# A minibinder against an N-acetyltransferase domain-containing protein

The starting design is a 63-residue minibinder whose strands and loops lie across an N-acetyltransferase domain-containing protein.

Target sequence: MLKDIIIRTFQKEDLEQVLQLFYETVHTVNAKDYNVLQLQAWAPDRLDRERWLESLEKNICYVADYKGVIVGFGDYNDEHYVDRLFTHKGYQGKGIASYILQKLEKEAVKLQHREIYTETSITAKPFFERNGYICLKEQKKQHNGQIFINYVMKKIAFS

Starting design: QFEDIDDIDFGDYYIVEKEVEPVLDDDDEIDGYQLLRYRLRLRNEDGDEIEVTANRYRPFTFN

The two are predicted to dock like this:
């Protein structure tokens, strides 16, 4: 991971950068595996800011802060899920997502969550496999008028 | 739209342990949510414990 990247708790002032990071990453990084209609359904031009803020504040949420620029974020909810994990389109392949994931997994252990689940895109599946997750099911989900292939994945956090 | 498990009234019982897992047995249905199965251990003030299961839906998100 680059020096000067600070992993810290999400604050509401981070919301605009987090939403923009999500939008741009989906429309660029995920474009190799999804068509334009799917990308627009997943990350529409107008995201529900109130719903995003509510969930990011309720969940355990970390951001990667590089000199005031948010270059990654991820959150973990009380239902044993890594709910979101995204890296800025300009900062791919630098260990940011792995570091955030490790922090979220440590929080899961503190909560006594033995199993950790996530649902991955086609794009993210290899990343989670490299981090010790196994695929339980390939599934088709309908969202905003489009069908997505995604994967339910699991990691045992402790025995 | 989806009820939070923490909002369910269990009377004189309270949750002391909560385990959650996805329900994966519906191969033909295409929907916009994931079904979760909770296994709850409940205790009252007298120390009596019961176990219950409850299902709830998780909003669709993925990464």
């Amino acid at each position: 991971m680059l020096k000067d990247i600070i992993i810290r708790t999400f604050q509401k002032e981070d919301l605009e950068q987090v939403l923009q990071l999500f939008y741009e990453t989906v429309h660029t990084v995920n474009a190799k595996d999804y068509n334009v209609l799917q990308l627009q359904a997943w990350a529409p031009d107008r995201l529900d800011r109130e719903r995003w803020l509510e969930s990011l504040e309720k969940n355990i949420c970390y951001v990667a802060d590089y000199k005031g620029v948010i270059v990654g974020f991820g959150d973990y909810n009380d239902e044993h899920y890594v709910d979101r994990l995204f890296t800025h389109k300009g900062y791919q392949g630098k260990g940011i997502a792995s570091y955030i994931l490790q922090k979220l997994e440590k929080e899961a252990v503190k909560l006594q969550h033995r199993e950790i689940y996530t649902e991955t895109s086609i794009t993210a599946k290899p990343f989670f496999e490299r981090n010790g997750y196994i695929c339980l099911k390939e599934q088709k989900k309908q969202h905003n008028g489009q069908i997505f292939i995604n994967y339910v994945m699991k990691k045992i956090a402790f025995s | 739209q989806f009820e939070d498990i923490d909002d369910i009234d269990f009377g004189d019982y309270y949750i002391v342990e909560k385990e959650v897992e996805p329900v994966l047995d519906d191969d033909d249905e295409i929907d916009g949510y994931q079904l979760l199965r909770y296994r709850l251990r409940l205790r009252n003030e007298d120390g009596d414990e019961i176990e219950v299961t409850a299902n709830r839906y998780r909003p669709f998100t993925f990464n």

Binder strand 1 runs past the target's H80 and Y117, and the following loop meets target residues 136 to 142. Strands 2 and 3 face an acidic stretch that includes the target's E79, D83 and E119. The C-terminal F62 and N63 sit among the target's W42, L85, F128 and F148.

All structures and binding outcomes here come from computation, not experiment. Each step is compared with the parent sequence, meaning the best design up to that point. Residues belong to the binder unless marked as the target's.

## The C-terminal loop

Step 1 combines Y38→L with F62→Y and gives a poorer predicted binder. In the parent sequence, Y38 hydrogen-bonds to the target's E79, and F62 rests against the target's W42, E119, S121, F148 and N150. Leucine cannot make that hydrogen bond, and tyrosine brings a hydroxyl into a partly aromatic site. The variant cannot be placed reliably on the target, so either explanation is a guess. Neither substitution is kept.

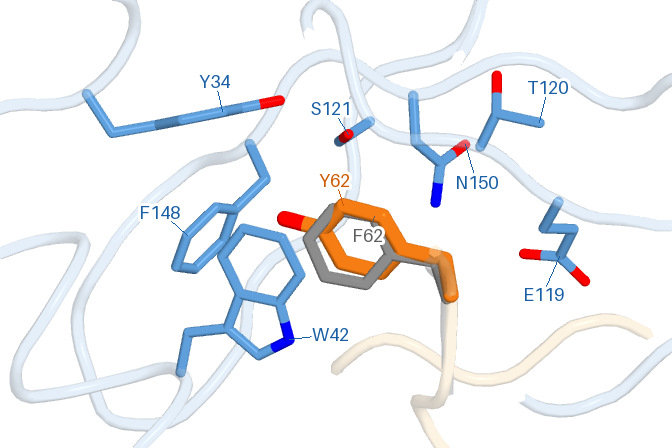
F62→Y near the target's W42, E119 and F148, with the old side chain gray, the new one orange and target residues blue. Each close-up shows one of several predicted models, with close polar atoms joined by dashes; the text goes by what most predictions agree on, which may be fewer bonds.

In step 2, D27→M and F62→W are expected to reduce affinity. Position 27 has no consistent contact either way. The tryptophan stays in much the same site, reaching the target's Y34 and T120 while leaving its N150. A larger ring may fit less comfortably despite touching new neighbours. The parent sequence stands.

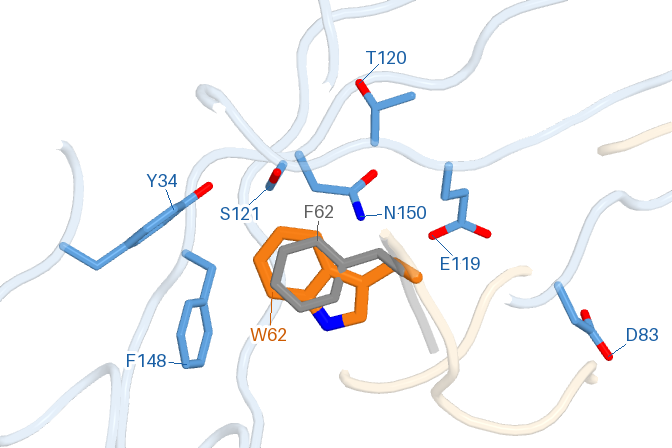
F62→W among the target's Y34, E119, T120 and F148.

Step 3 brings D28→L and N63→I, a pair predicted to be advantageous. Residue 28 stays clear of the target. Isoleucine gives up the asparagine's hydrogen bond to the target's T118, but keeps the backbone bonds to target E119 and S121 and adds target V82 and D83 to its neighbours. With the target's L85 and F128 alongside, a nonpolar side chain plausibly suits this pocket, although the pair is not separated. Some polar contacts elsewhere drop out, including R58's salt bridge to target E119. Both substitutions are carried forward.

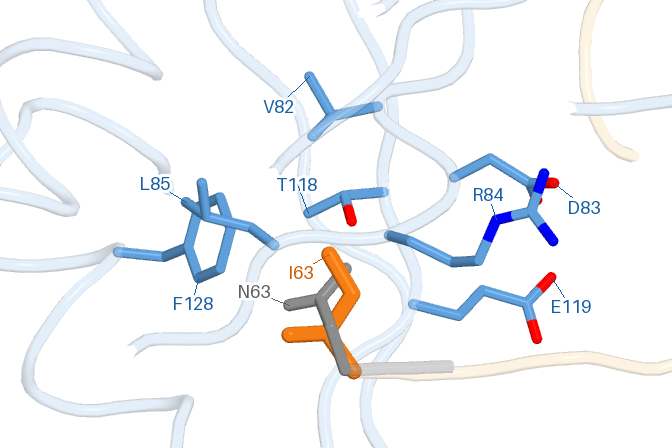
N63→I beside the target's V82, L85, T118 and F128.

## The strands and neighbouring loops

With D6→N and E19→D, step 4 yields a better predicted binder and a new parent sequence. D6 sits near the target's D78, and asparagine removes that like-charge pairing. D4 also stops crowding the same target residue. Relief of repulsion is a reasonable inference, though incomplete, because D19 now lies near another acid, the target's E115.

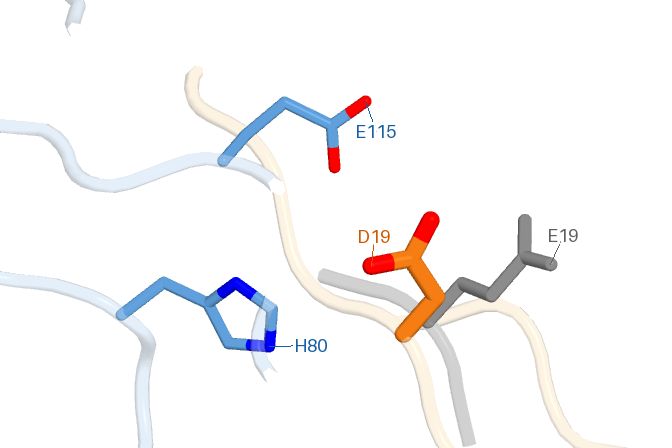
E19→D with the target's H80 and E115.

Step 5, E29→Y alone, is predicted to be tolerated, with essentially no change. A salt bridge to the target's K137 gives way to a ring lying against target K141. The two interactions may be worth about the same. The substitution is not kept.

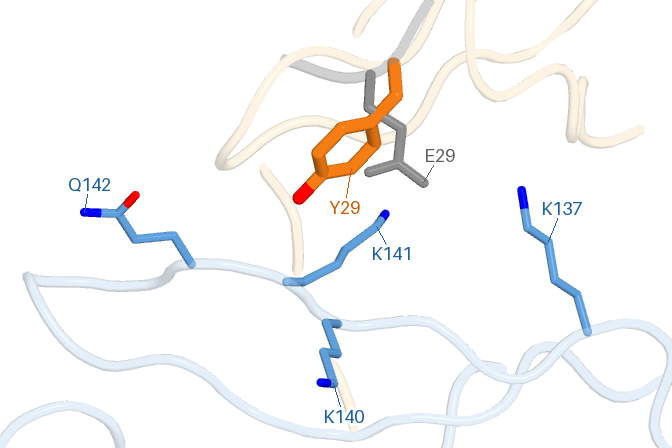
E29→Y near the target's K137 and K141.

E17→F and Q34→R, in step 6, are expected to enhance affinity. Position 17 makes no regular contact before or after. Q34 only leans on the target's E119, whereas arginine forms salt bridges with target D83 and E119 and lies against target Y81. A long, positive side chain is a natural match for these acids and the likelier source of the gain. R58 meanwhile trades target D83 for target E79, and N6 gains a hydrogen bond to target D78. Both substitutions join the parent sequence.

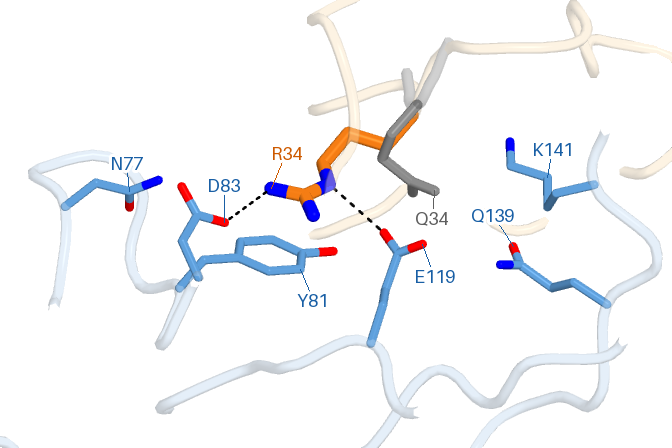
Q34→R facing the target's Y81, D83 and E119.

Step 7 makes A54→V in strand 3, which is predicted to be advantageous and is kept. Neither residue has a lasting contact with the target, and E29 loses a salt bridge to target K141, so the contacts do not explain the gain. Valine's preference for strands could be helping the binder's own fold.

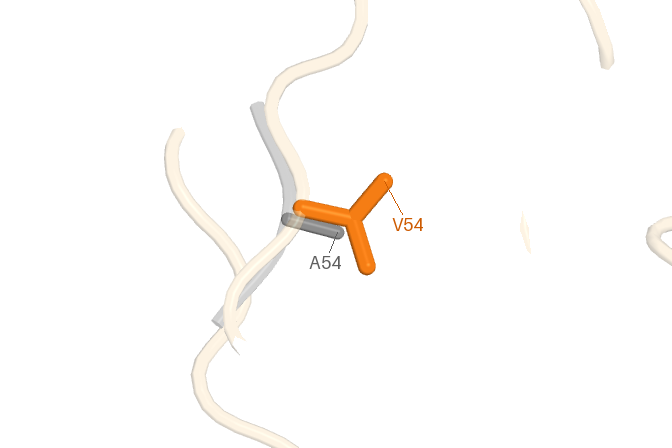
A54→V, with no target residue close enough to be drawn.

## The tail and the loop after strand 1

In step 8, I63→F produces a poorer predicted binder. Isoleucine sits against the target's V82, L85 and F128, with its backbone bonded to target E119 and S121. Phenylalanine loses those contacts, lying instead against target W52 and R84 with a backbone bond to target W42. The ring is probably too bulky for the original pocket. G32's backbone bond to target Q142 also disappears, and I63 stays.

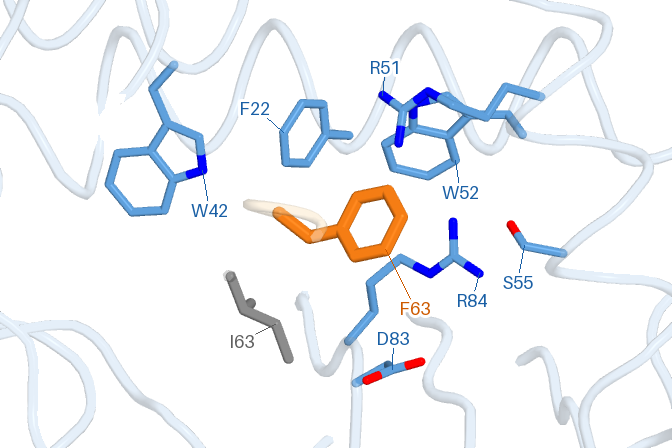
I63→F near the target's W42, W52 and R84, with the old binder laid onto the new pose.

Step 9 pairs L24→H with G32→L and is predicted to be severely damaging. L24 lies against the target's L136, K137 and V152, while the more polar histidine has only a hydrogen bond to target K137. At position 32, leucine touches the target's Q142 but loses glycine's backbone bond to it. Both losses could matter, and the variant is dropped.

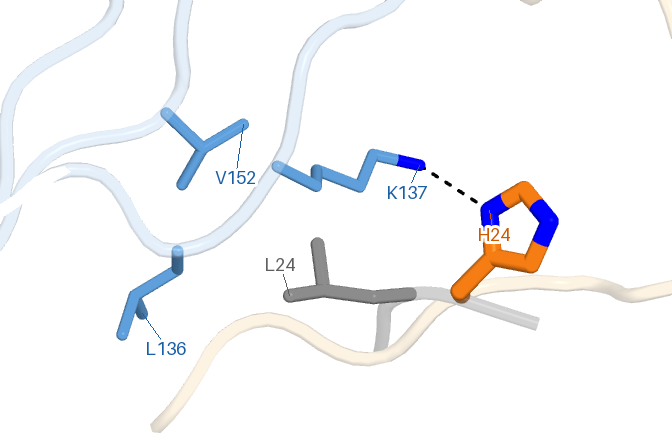
L24→H beside the target's L136, K137 and V152.

For step 10, G32→T and Y33→W are expected to reduce affinity. Tryptophan preserves the backbone bond from position 33 to the target's K141, but threonine only grazes target Q142. D31 takes over the backbone bond to that residue, and L24 loses its own to target K137. As with leucine, a side chain at position 32 may disturb a loop shape that glycine allows. The parent sequence is unchanged.

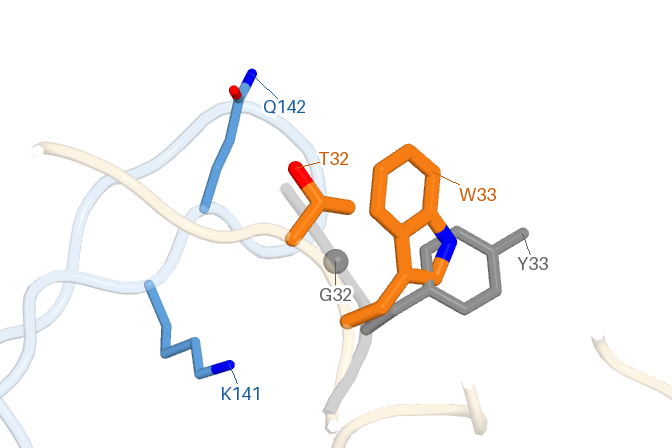
G32→T and Y33→W alongside the target's K141 and Q142.

V20→F with F62→G makes step 11 a far poorer predicted binder, and it is set aside. V20 normally rests against the target's E79 and H80, where a ring might be crowded. Glycine removes the whole side chain that meets target W42 and F148. No dependable bound arrangement emerges, so these reasons rest on the old contacts alone.

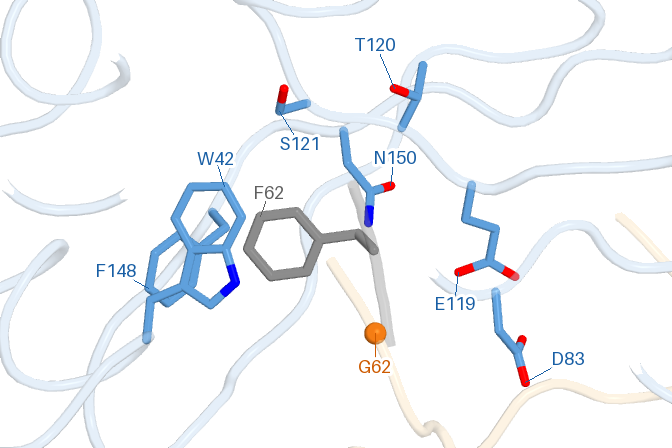
F62→G at the site formed by the target's W42, E119, S121 and F148.

## Strand 2 and the contacts on either side

Step 12 tries R34→Q and E51→D, which are expected to reduce affinity sharply. Position 51 is out of steady contact in both forms. Glutamine hydrogen-bonds to the target's E119, but arginine's salt bridges to target D83 and E119 are gone, as is its contact with target Y81. Together with step 6, this suggests that the charge matters, and R34 remains.

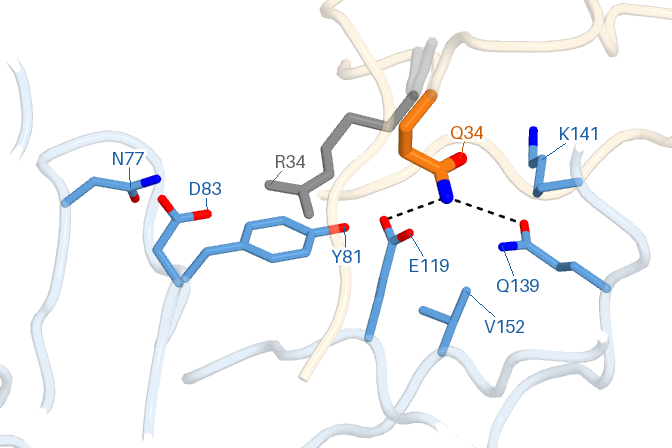
R34→Q opposite the target's Y81, D83 and E119.

The step 13 substitutions, D19→G and R34→P, are predicted to be strongly damaging and are not kept. Glycine ends the like-charge pairing with the target's E115, but proline loses the salt bridges and hardly reaches target E119. G32's backbone bond to target Q142 and K18's salt bridge to target D78 also go. Both new residues tend to weaken strands, which may add to the cost.

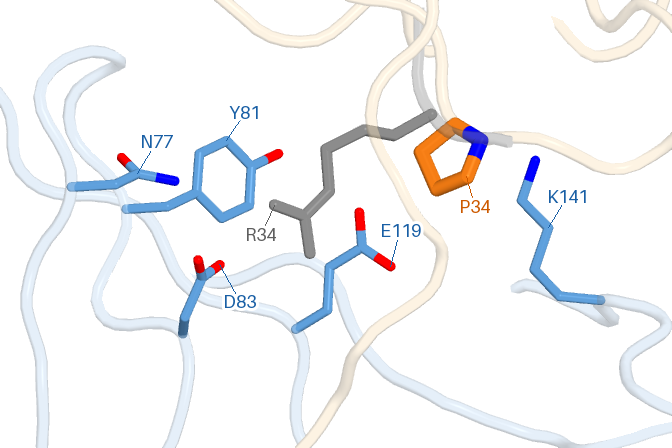
R34→P near the target's Y81, D83 and E119.

In step 14, L24→H and R58→K give a much poorer predicted binder. Lysine retains the salt bridge to the target's E79 and no longer sits close to the target's own K58, so that change looks mild. Histidine still touches target K137 and V152, but loses target L136 and the backbone bond to target K137. As in step 9, losing leucine is a likely cause, and the parent sequence holds.

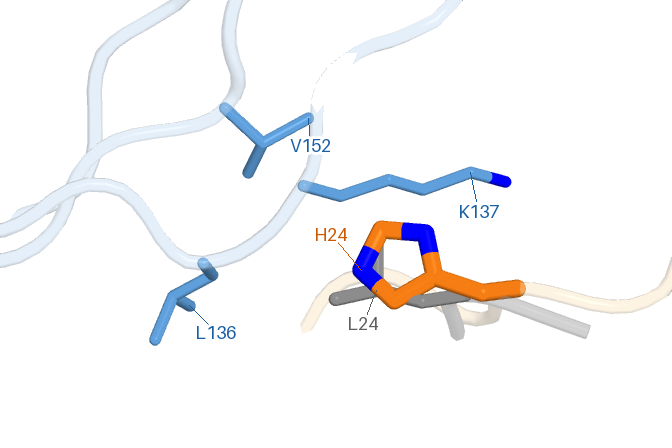
L24→H next to the target's L136, K137 and V152.

Step 15, P22→I plus I63→F, is expected to reduce affinity greatly and is discarded. I22 keeps proline's contacts with the target's Y117 and V152. F63 again leaves the pocket, settling near target R51, W52 and R84. The binder shifts, and L24 loses its backbone bond to target K137. The drop is larger than with I63→F alone, suggesting that proline helps hold strand 1 in position.

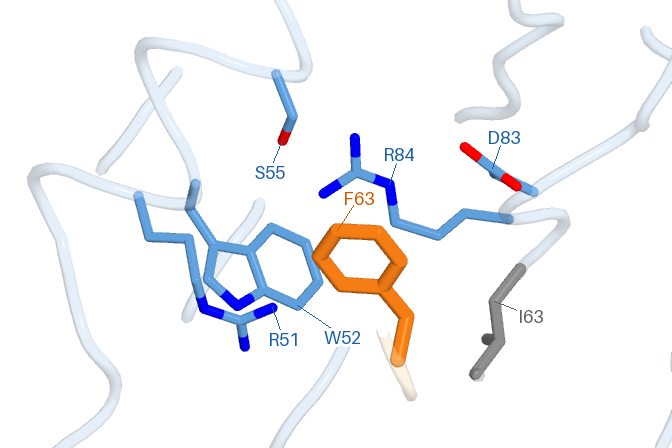
I63→F near the target's R51, W52 and R84, with the old binder laid onto the new pose.

E29→Q and R34→P, in step 16, are predicted to be highly damaging. Position 29 has only glancing contacts either way. Proline touches the target's K141 instead of bridging to its acids, and G32 and Y33 lose their backbone bonds to target Q142 and K141. R58 picks up target D83, apparently without making up for this. The pair is not adopted.

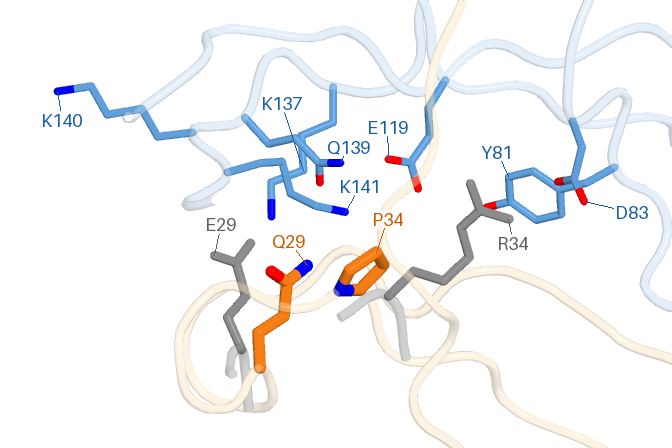
R34→P and E29→Q with the target's D83, E119, K137 and K141.

Step 17 combines L24→K with F62→W and is a far poorer predicted binder, so neither is kept. Lysine merely brushes the target's K137, a like charge, and loses leucine's contacts with target L136 and V152. Tryptophan retains phenylalanine's neighbours and adds target H143, while G32's backbone bond to target Q142 is lost. The emptied nonpolar patch seems the clearer problem, although tryptophan also features in the predicted decline at step 2.

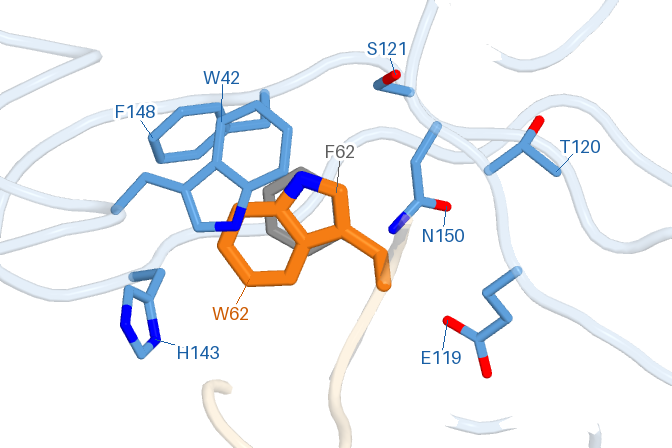
F62→W among the target's W42, E119, H143 and F148.

## What the target wants from a binder

The best design is the one from step 7, carrying D6→N, E17→F, E19→D, D28→L, Q34→R, A54→V and N63→I. It is a far better predicted binder than the start, with a confidently modelled interface.

Final design: QFEDINDIDFGDYYIVFKDVEPVLDDDLEIDGYRLLRYRLRLRNEDGDEIEVTVNRYRPFTFI

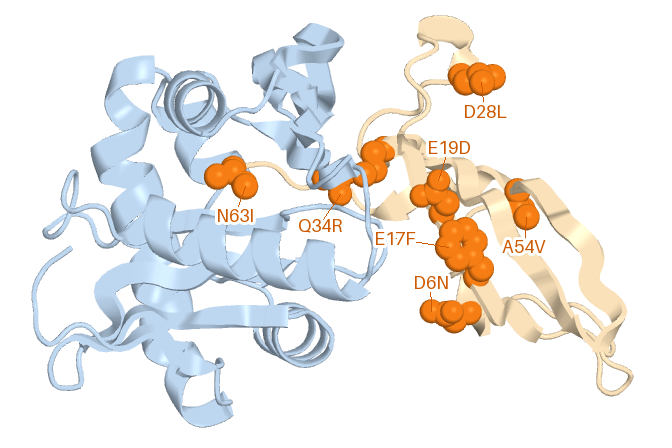
The whole final complex, with the target pale blue, the binder pale orange and side chains that differ from the start as orange spheres.

The predictions favor a tail with phenylalanine at 62, against the target's W42 and F148, and isoleucine at 63, beside target L85 and F128, with its backbone bonded to target E119 and S121. They favor arginine at 34 for the target's D83 and E119, leucine at 24 for target L136 and V152, and glycine at 32 for backbone pairing with target Q142. V20, P22, Y38 and R58 provide supporting contacts, and valine is preferred to alanine at 54. Position 29 accepts either glutamate or tyrosine.

The predictions disfavor phenylalanine at 63, glutamine or proline at 34, polar or charged residues at 24, side chains at 32, any of the tested replacements at 62, and possibly an acid at 6, near the target's D78. Apart from positions 29, 54 and the phenylalanine at 63, these preferences are mostly inferred from paired substitutions and are correspondingly less certain.